# Nanobody variants against a bacterial YdhG-like domain-containing protein

Target, the YdhG-like domain-containing protein: MSESTSFDVLVDKYISQFPSDVQVKLQSLRQIISNSAPNAVEKISYKMPTYAEHGNLVHFAAYSKHIGFYPGASGIEAFKEELSRYKGAKGSVQFPLDQPLPEELIRRIVEFRVRANVEKSREKKRKK

Starting nanobody (VHH): QLQLVESGGGLVQPGGSLRLSCEASGFTFSSYWTGWYRQAPGKQRELVAYITRSGSAAYADSVKGRFTISRDNAKNTVYLQMNSLRPEDTAIYYCAKSSGSREGGLITYWGKGTPVTVSS

A model of the two together, with the target as the first chain:
Amino acid sequence: MSESTSFDVLVDKYISQFPSDVQVKLQSLRQIISNSAPNAVEKISYKMPTYAEHGNLVHFAAYSKHIGFYPGASGIEAFKEELSRYKGAKGSVQFPLDQPLPEELIRRIVEFRVRANVEKSREKKRKK
Amino acid sequence: QLQLVESGGGLVQPGGSLRLSCEASGFTFSSYWTGWYRQAPGKQRELVAYITRSGSAAYADSVKGRFTISRDNAKNTVYLQMNSLRPEDTAIYYCAKSSGSREGGLITYWGKGTPVTVSS
């Protein structure tokens, strides 16, 4: 009862607080991430929609003029050339709300993060 | 068996209106988020409007104020009223439903689509 309705309801509740056009863009981003990480758990962490599979993969949040996308430092570094046209920081990148989301790039970043977490999990099991 | 059947597309002049319908069968329609996507030639499929289980609606900026999504759970039908149509609205329009009982989220089933052409 409690576990199956709480996580996806909480992400919808997070999205519902924004203007209609932002909600549509956030649902689109959510769909891209979910398709790219089909085994990930969707939850709220750090007051943001969060996807986890063998640890956190990505987070996102909406701000007044952009969406913050948080694939972590390794995700940013691995795609730094393709992300160079966006504002960002060590573990984050900003996607302007007045532009289409870079859907193929987001998919590749999320898939990279899934592979990295799976491999790290395999390495930990082998050391035991 | 699950079915989503779109209808109501066609050829219309700029400024005109169309009403799309999507009739669902084989599942409890009221338990799902539903939405309309469109795909123009040479472009990615994009979400243009959705409606939650409770009836709350959201719209892409490109259609806000011109399109209205609604649902009739008694008829297992979702509608898209499209007013003030523009040539850039030309696309194949698809009805979609979410997987499971989620509000929004993963799309696991698509209709066959209904073409809309806005041209003088």
């Amino acid at each position: 009862m409690s576990e199956s309705t709480s996580f996806d309801v909480l992400v919808d509740k997070y999205i519902s607080q924004f203007p209609s056009d932002v909600q549509v863009k956030l649902q689109s981003l959510r769909q891209i991430i979910s398709n790219s990480a089909p085994n990930a758990v969707e939850k709220i962490s750090y007051k943001m929609p969060t996807y986890a599979e063998h640890g956190n993969l990505v987070h996102f949040a909406a701000y007044s003029k952009h969406i913050g996308f948080y694939p972590g430092a390794s995700g940013i570094e691995a795609f730094k050339e393709e992300l160079s046209r966006y504002k960002g920081a060590k573990g984050s990148v900003q996607f302007p709300l007045d532009q289409p989301l870079p859907e193929e790039l987001i998919r590749r970043i999320v898939e990279f993060r899934v592979r990295a977490n799976v491999e790290k999990s395999r390495e930990k099991k082998r050391k035991k | 068996q699950l079915q989503l059947v779109e209808s109501g597309g066609g050829l219309v002049q700029p400024g005109g209106s169309l009403r799309l319908s999507c009739e669902a069968s084989g599942f409890t329609f009221s338990s799902y988020w539903t939405g309309w996507y469109r795909q123009a030639p040479g472009k990615q499929r994009e979400l243009v409007a959705y409606i939650t289980r409770s009836g709350s609606a959201a719209y892409a900026d490109s259609v806000k104020g011109r399109f209205t999504i609604s649902r009739d759970n008694a008829k297992n039908t979702v509608y898209l009223q499209m007013n003030s149509l523009r040539p850039e609205d030309t696309a194949i329009y698809y009805c979609a439903k979410s997987s499971g009982s989620r509000e929004g989220g993963l799309i696991t089933y698509w209709g066959k689509g209904t073409p809309v052409t806005v041209s003088s």

The site comprised a helical surface of the target, including Asp8, Asp12 and the stretch from Ser20 to Ser34, and the loop and strand from Pro38 to Glu42. All structures and binding outcomes were computational estimates, and none was measured. Residues are numbered sequentially along each chain, without an antibody numbering scheme.

## CDR2 position 50

The first variant had glycine in place of binder Tyr50, whose contacts were unknown because the starting design could not be placed reliably on the target. It was predicted to bind worse, and the start remained the running best. The variant's placement was also uncertain, so no contact explained the difference.

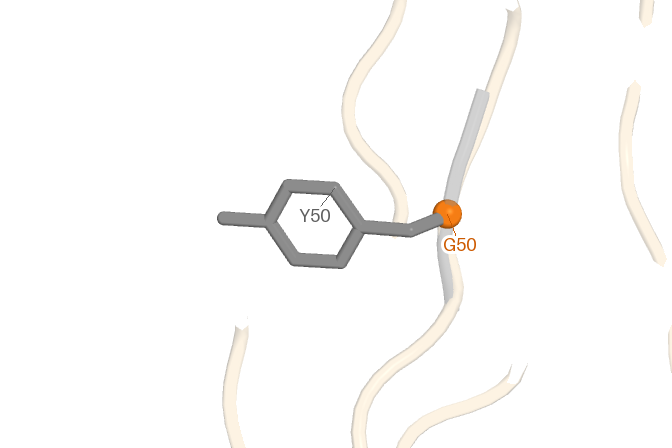
Glycine in place of Tyr50, with the old binder laid onto the new pose (old side chain gray, new orange; target residues, blue in other close-ups, are too distant to draw). Here and below, any dashes link polar atoms that lie close in one sampled model; the description keeps to bonds found in a majority of the models.

## CDR3 positions 98 to 108

Arginine was tried in place of binder Gly100, which likewise had no assignable contacts. The predicted effect was positive, and this variant became the running best. The complex now had a defined pose, with Arg100 lying against target Asp8 and forming a salt bridge to it. Charge pairing probably helped to locate the loop.

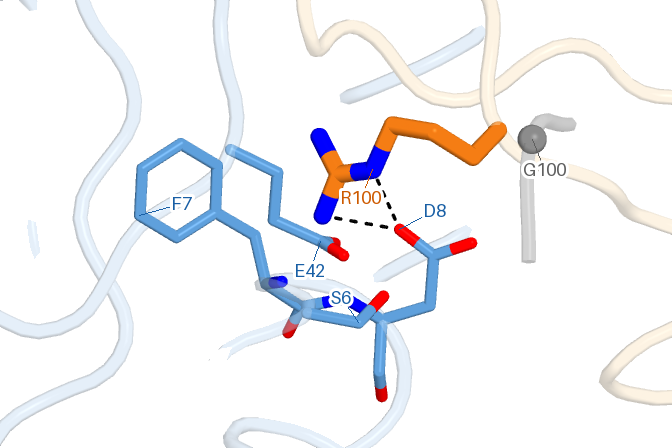
Arginine in place of Gly100 near target Ser6, Phe7, Asp8 and Glu42, with the old binder laid onto the new pose.

The next variant had tyrosine in place of Arg100, the partner of target Asp8. It was predicted to bind far worse, and arginine was retained. No reliable pose remained, plausibly because a neutral ring could not reproduce arginine's flexible reach and attraction to a carboxylate.

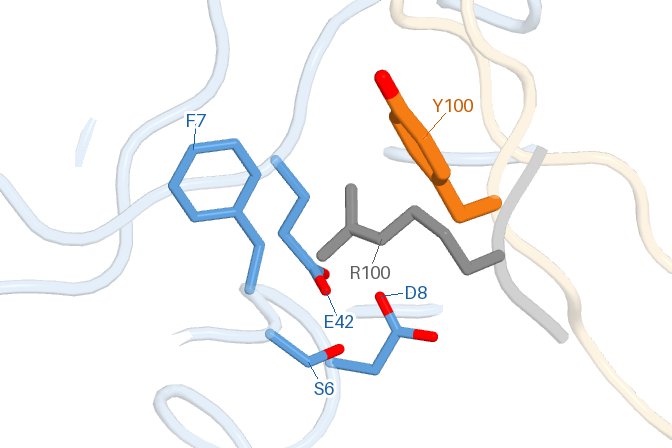
Tyrosine in place of Arg100, laid onto the earlier pose near target Ser6, Phe7, Asp8 and Glu42.

Arginine was introduced in place of binder Ser98, which hydrogen-bonded to target Gln31. This was predicted to strengthen binding greatly and was carried forward. Arg98 bonded to target Gln31 and to both the side chain and backbone of Gln27. Its length and multiple hydrogen-bond donors apparently outweighed the like charge of nearby target Arg30 and the lost packing of binder Trp33 and Asp61 against target Gln31 and Asp21, respectively.

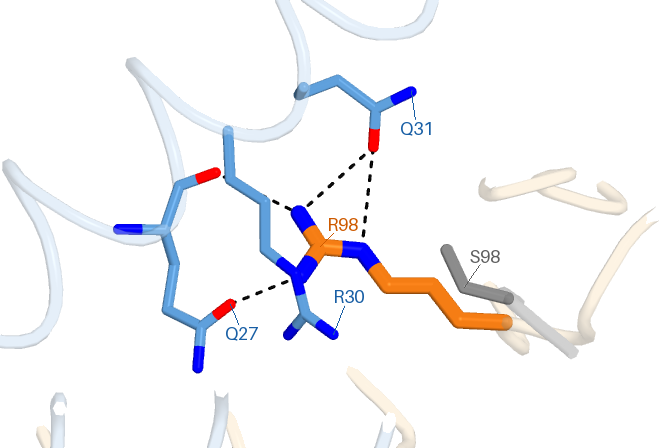
Arginine in place of Ser98, with target Gln27, Arg30 and Gln31.

Another variant had arginine in place of binder Gly105, which only grazed target Ala40, Val41 and Glu42. It was predicted to bind better and became the running best. Arg105 rested against target Asn39, suggesting a benefit from fuller contact with that loop. Target Gln31 also gained packing from binder Thr108 while losing a hydrogen bond from binder Tyr37.

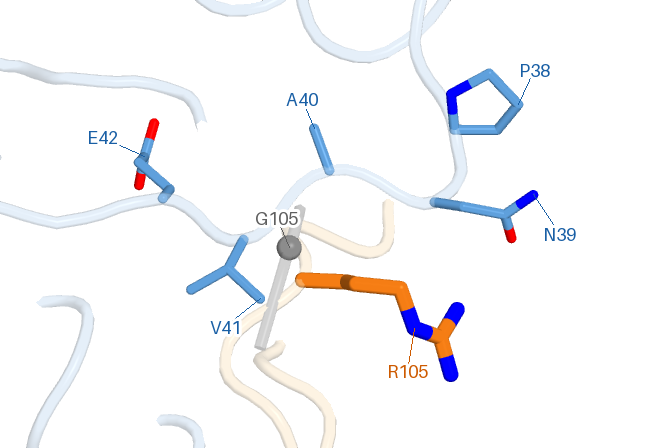
Arginine in place of Gly105, beside target Pro38 through Glu42.

Binder Thr108 now both packed against and hydrogen-bonded to target Gln31. Arginine in its place was predicted to destabilize the complex markedly and was not kept. Arg108 preserved only the packing, and binder Arg98 lost its bonds to target Gln31 and the Gln27 backbone. A second long cation may have disturbed that network.

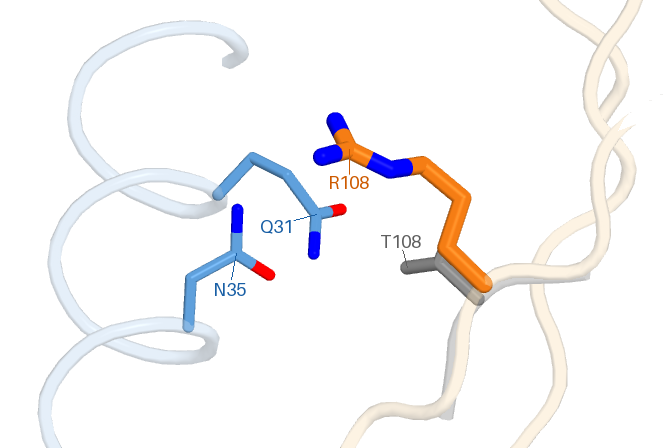
Arginine in place of Thr108, with target Gln31 and Asn35.

Leucine in place of Thr108 altered the same partner of target Gln31. Predicted binding was essentially unchanged, so threonine stayed. Leu108 also preserved only the packing and cost Arg98 the same two bonds. However, the pose shifted: target Asp21 gained a backbone hydrogen bond with binder Tyr59 and a salt bridge with binder Lys64, and Arg98 paired with target Asp12. These gains may have offset the losses.

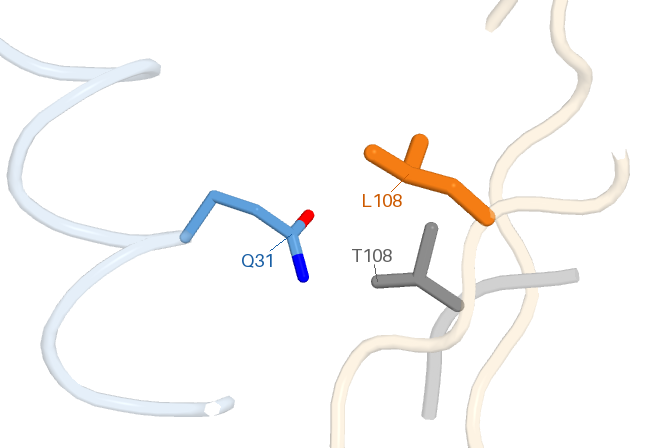
Leucine in place of Thr108, with target Gln31.

## CDR contacts across the helical surface

One variant combined isoleucine in place of Trp33 in CDR1 with histidine in place of Arg53 in CDR2. The tryptophan lay against target Gln27, whereas the arginine only skimmed target Thr5, Asp8 and Val9. The predicted effect was negative, and neither mutation was kept. Ile33 made marginal contact with target Asp12 and Gln27, and His53 had no consistent partner. Lost aromatic packing or lost positive charge could have been responsible; the two were not tested separately.

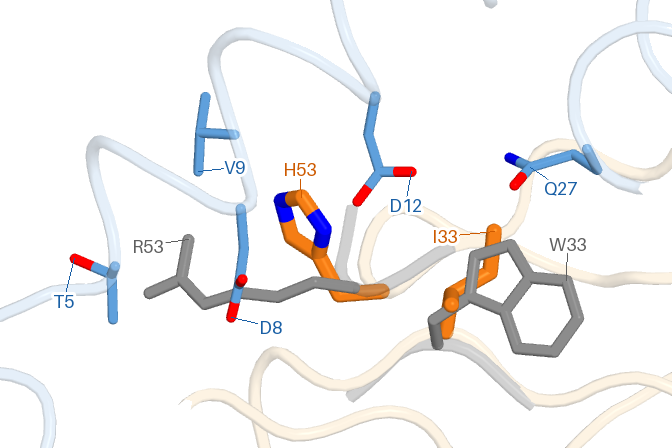
Isoleucine in place of Trp33 and histidine in place of Arg53, with target Thr5, Asp8, Val9, Asp12 and Gln27.

In CDR3, methionine in place of Leu106 was paired with serine in place of Thr108. The leucine contacted target Arg30 and Ser34, and the threonine target Gln31. Together the mutations were predicted to stabilize the complex, and both entered the running best. Met106 kept leucine's contacts, including a backbone hydrogen bond to target Ser34, and also reached Gln31. Ser108 retained threonine's hydrogen bond without its packing. The flexible methionine may have taken over that packing, although neither mutation could be credited alone.

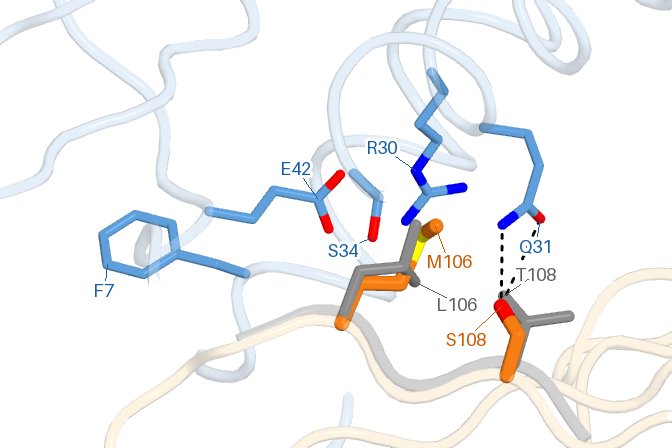
Methionine in place of Leu106 and serine in place of Thr108, with target residues including Arg30, Gln31 and Ser34.

Arginine was then tried in place of binder Tyr50, which by now lay across target Gln23, Val24 and Gln27 and hydrogen-bonded to Gln23. The mutation was predicted to weaken binding severely and was dropped. The binder could no longer be placed with confidence. Taken with the glycine variant, this suggested that the position benefited from tyrosine's broad ring and polar tip.

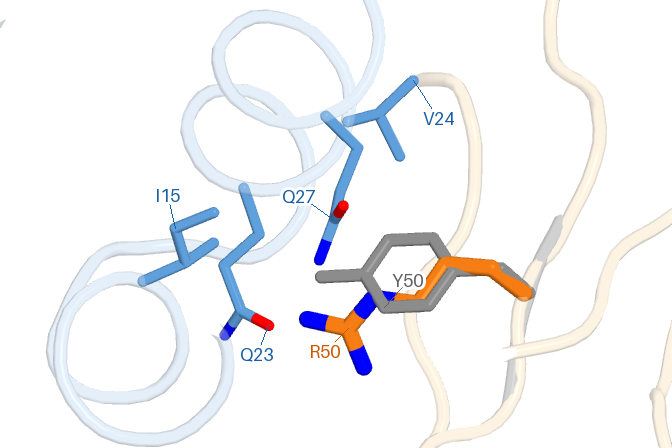
Arginine in place of Tyr50, laid onto the earlier pose near target Ile15, Gln23, Val24 and Gln27.

Binder Tyr59 hydrogen-bonded through its backbone to target Ser20. With arginine in its place, the predicted effect was roughly neutral, and the running best stood. The bond persisted, and binder Arg100 gained one to the backbone of target Glu42. The exchange was probably tolerated because position 59 engaged the target through its main chain.

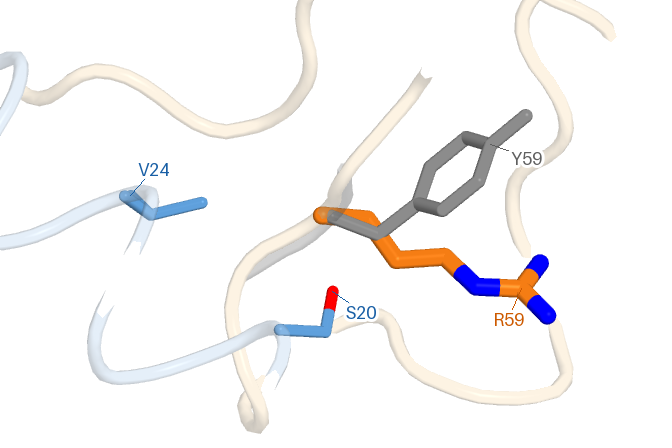
Arginine in place of Tyr59, with target Ser20 and Val24.

## Contacts around target Gln31, Asp8 and Asn39

Tyrosine in place of binder Arg98 was combined with serine in place of Ile107. The arginine bonded to target Gln27 and Gln31, while the isoleucine had no persistent target contact. The variant was predicted to bind much worse and was set aside. Tyr98 lay against target Arg30 and Gln31 without hydrogen bonds, and Ser107 remained unengaged. Packing elsewhere was lost at target Asp12, Asp21 and Arg30 and gained at Glu103. The missing arginine bonds were a likely cause, though Ser107 might also have altered the loop's shape.

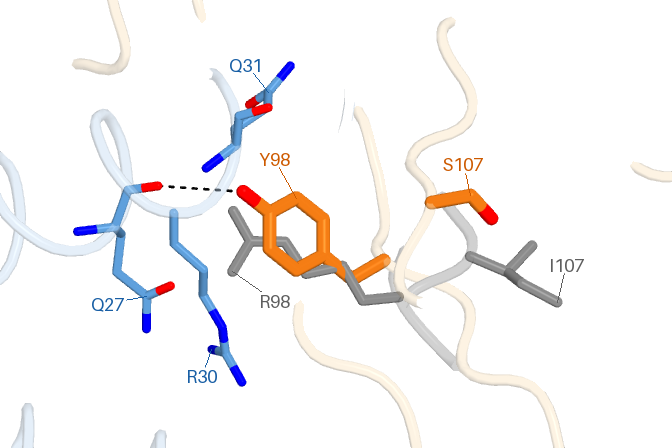
Tyrosine in place of Arg98 and serine in place of Ile107, with target Gln27, Arg30 and Gln31.

Another pair put proline in place of binder Arg100, then resting against target Asp8, and leucine in place of binder Arg105, which touched target Asn39. The predicted effect was strongly negative, so both arginines stayed. Leu105 contacted target Asn39 and Ala40, but Pro100 found no stable partner. The pose moved, breaking backbone hydrogen bonds from binder Gly104 to target Glu42 and from binder Met106 to target Ser34. Proline's rigidity or the removal of two charges may have displaced CDR3.

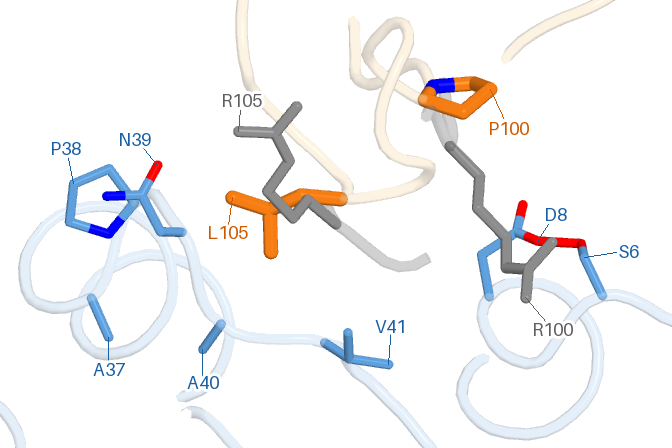
Proline in place of Arg100 and leucine in place of Arg105, with target Ser6, Asp8 and Ala37 through Val41.

Histidine was tested in place of binder Ser108, a hydrogen-bond partner of target Gln31. It was predicted to destabilize the complex substantially, and serine was retained. His108 packed against the glutamine without bonding to it, while binder Tyr37 now did both. Arg98 exchanged its bond to the target Gln27 backbone for a salt bridge with Asp12, and binder Thr52 and Arg53 lost their respective interactions with target Asp12 and Asp8. The ring may have forced an unfavorable rearrangement, since the earlier leucine variant argued against size or the lost hydrogen bond as the sole cause.

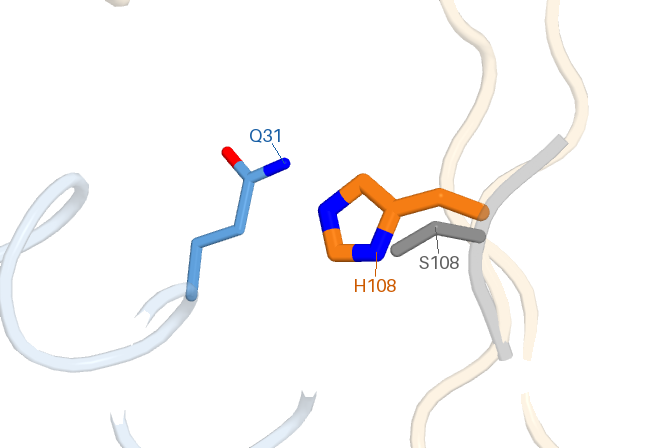
Histidine in place of Ser108, with target Gln31.

Tyrosine in place of binder Arg53, by now salt-bridged to target Asp8, accompanied tryptophan in place of binder Arg105, which contacted target Asn39. The pair was predicted to weaken binding greatly and was not adopted. No dependable pose remained to explain the result. Removing two cations near acidic target residues, or adding bulky rings, could have contributed.

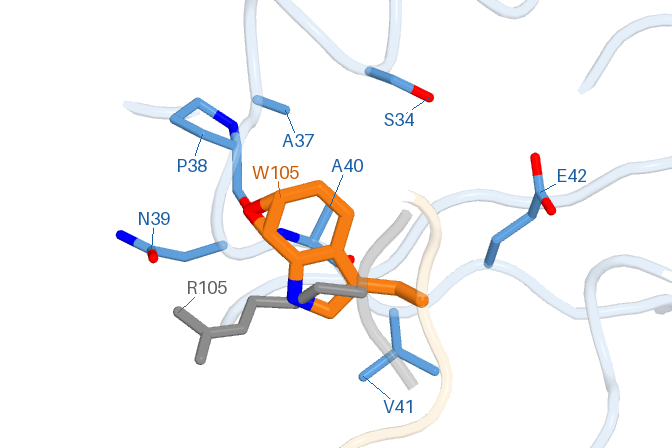
Tryptophan in place of Arg105, with target Ser34 and Ala37 through Glu42.

## The interface as a whole

The overall best design carried Arg98, Arg100, Arg105, Met106 and Ser108, all in CDR3. It had a confidently modelled interface and was predicted to bind far better than the start.

Final sequence: QLQLVESGGGLVQPGGSLRLSCEASGFTFSSYWTGWYRQAPGKQRELVAYITRSGSAAYADSVKGRFTISRDNAKNTVYLQMNSLRPEDTAIYYCAKRSRSREGRMISYWGKGTPVTVSS

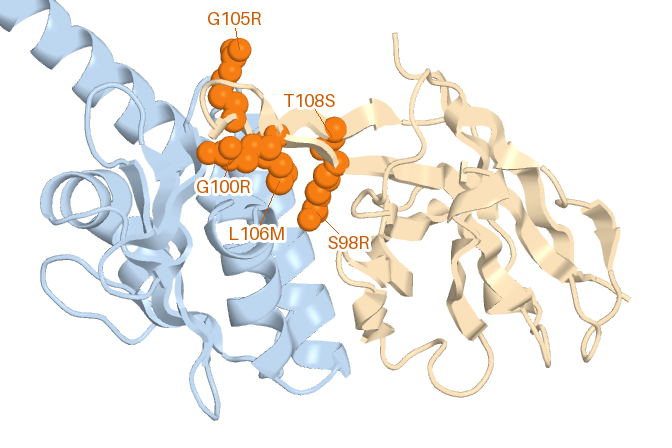
The final complex, with the target pale blue, the binder pale orange and side chains differing from the start as orange spheres.

The predictions favored a binder that engaged target Gln27 and Gln31 with a long hydrogen-bond donor, arginine, at position 98. Beside it, the best combination was a flexible hydrophobic side chain at 106 and a small hydroxyl at 108. Aromatic binder residues Tyr50 and Trp33 together covered target Gln23, Val24 and Gln27. Arginines at binder positions 53 and 100 suited target Asp8, and one at 105 met target Asn39, although the evidence for positions 33, 53 and 106 came only from paired mutations. Backbone hydrogen bonds from binder residues 59, 104 and 106 supported these side-chain contacts.

The predictions disfavored glycine or arginine at binder position 50, tyrosine at 100, and arginine or histidine at 108, as well as every tested pair that removed an interface arginine.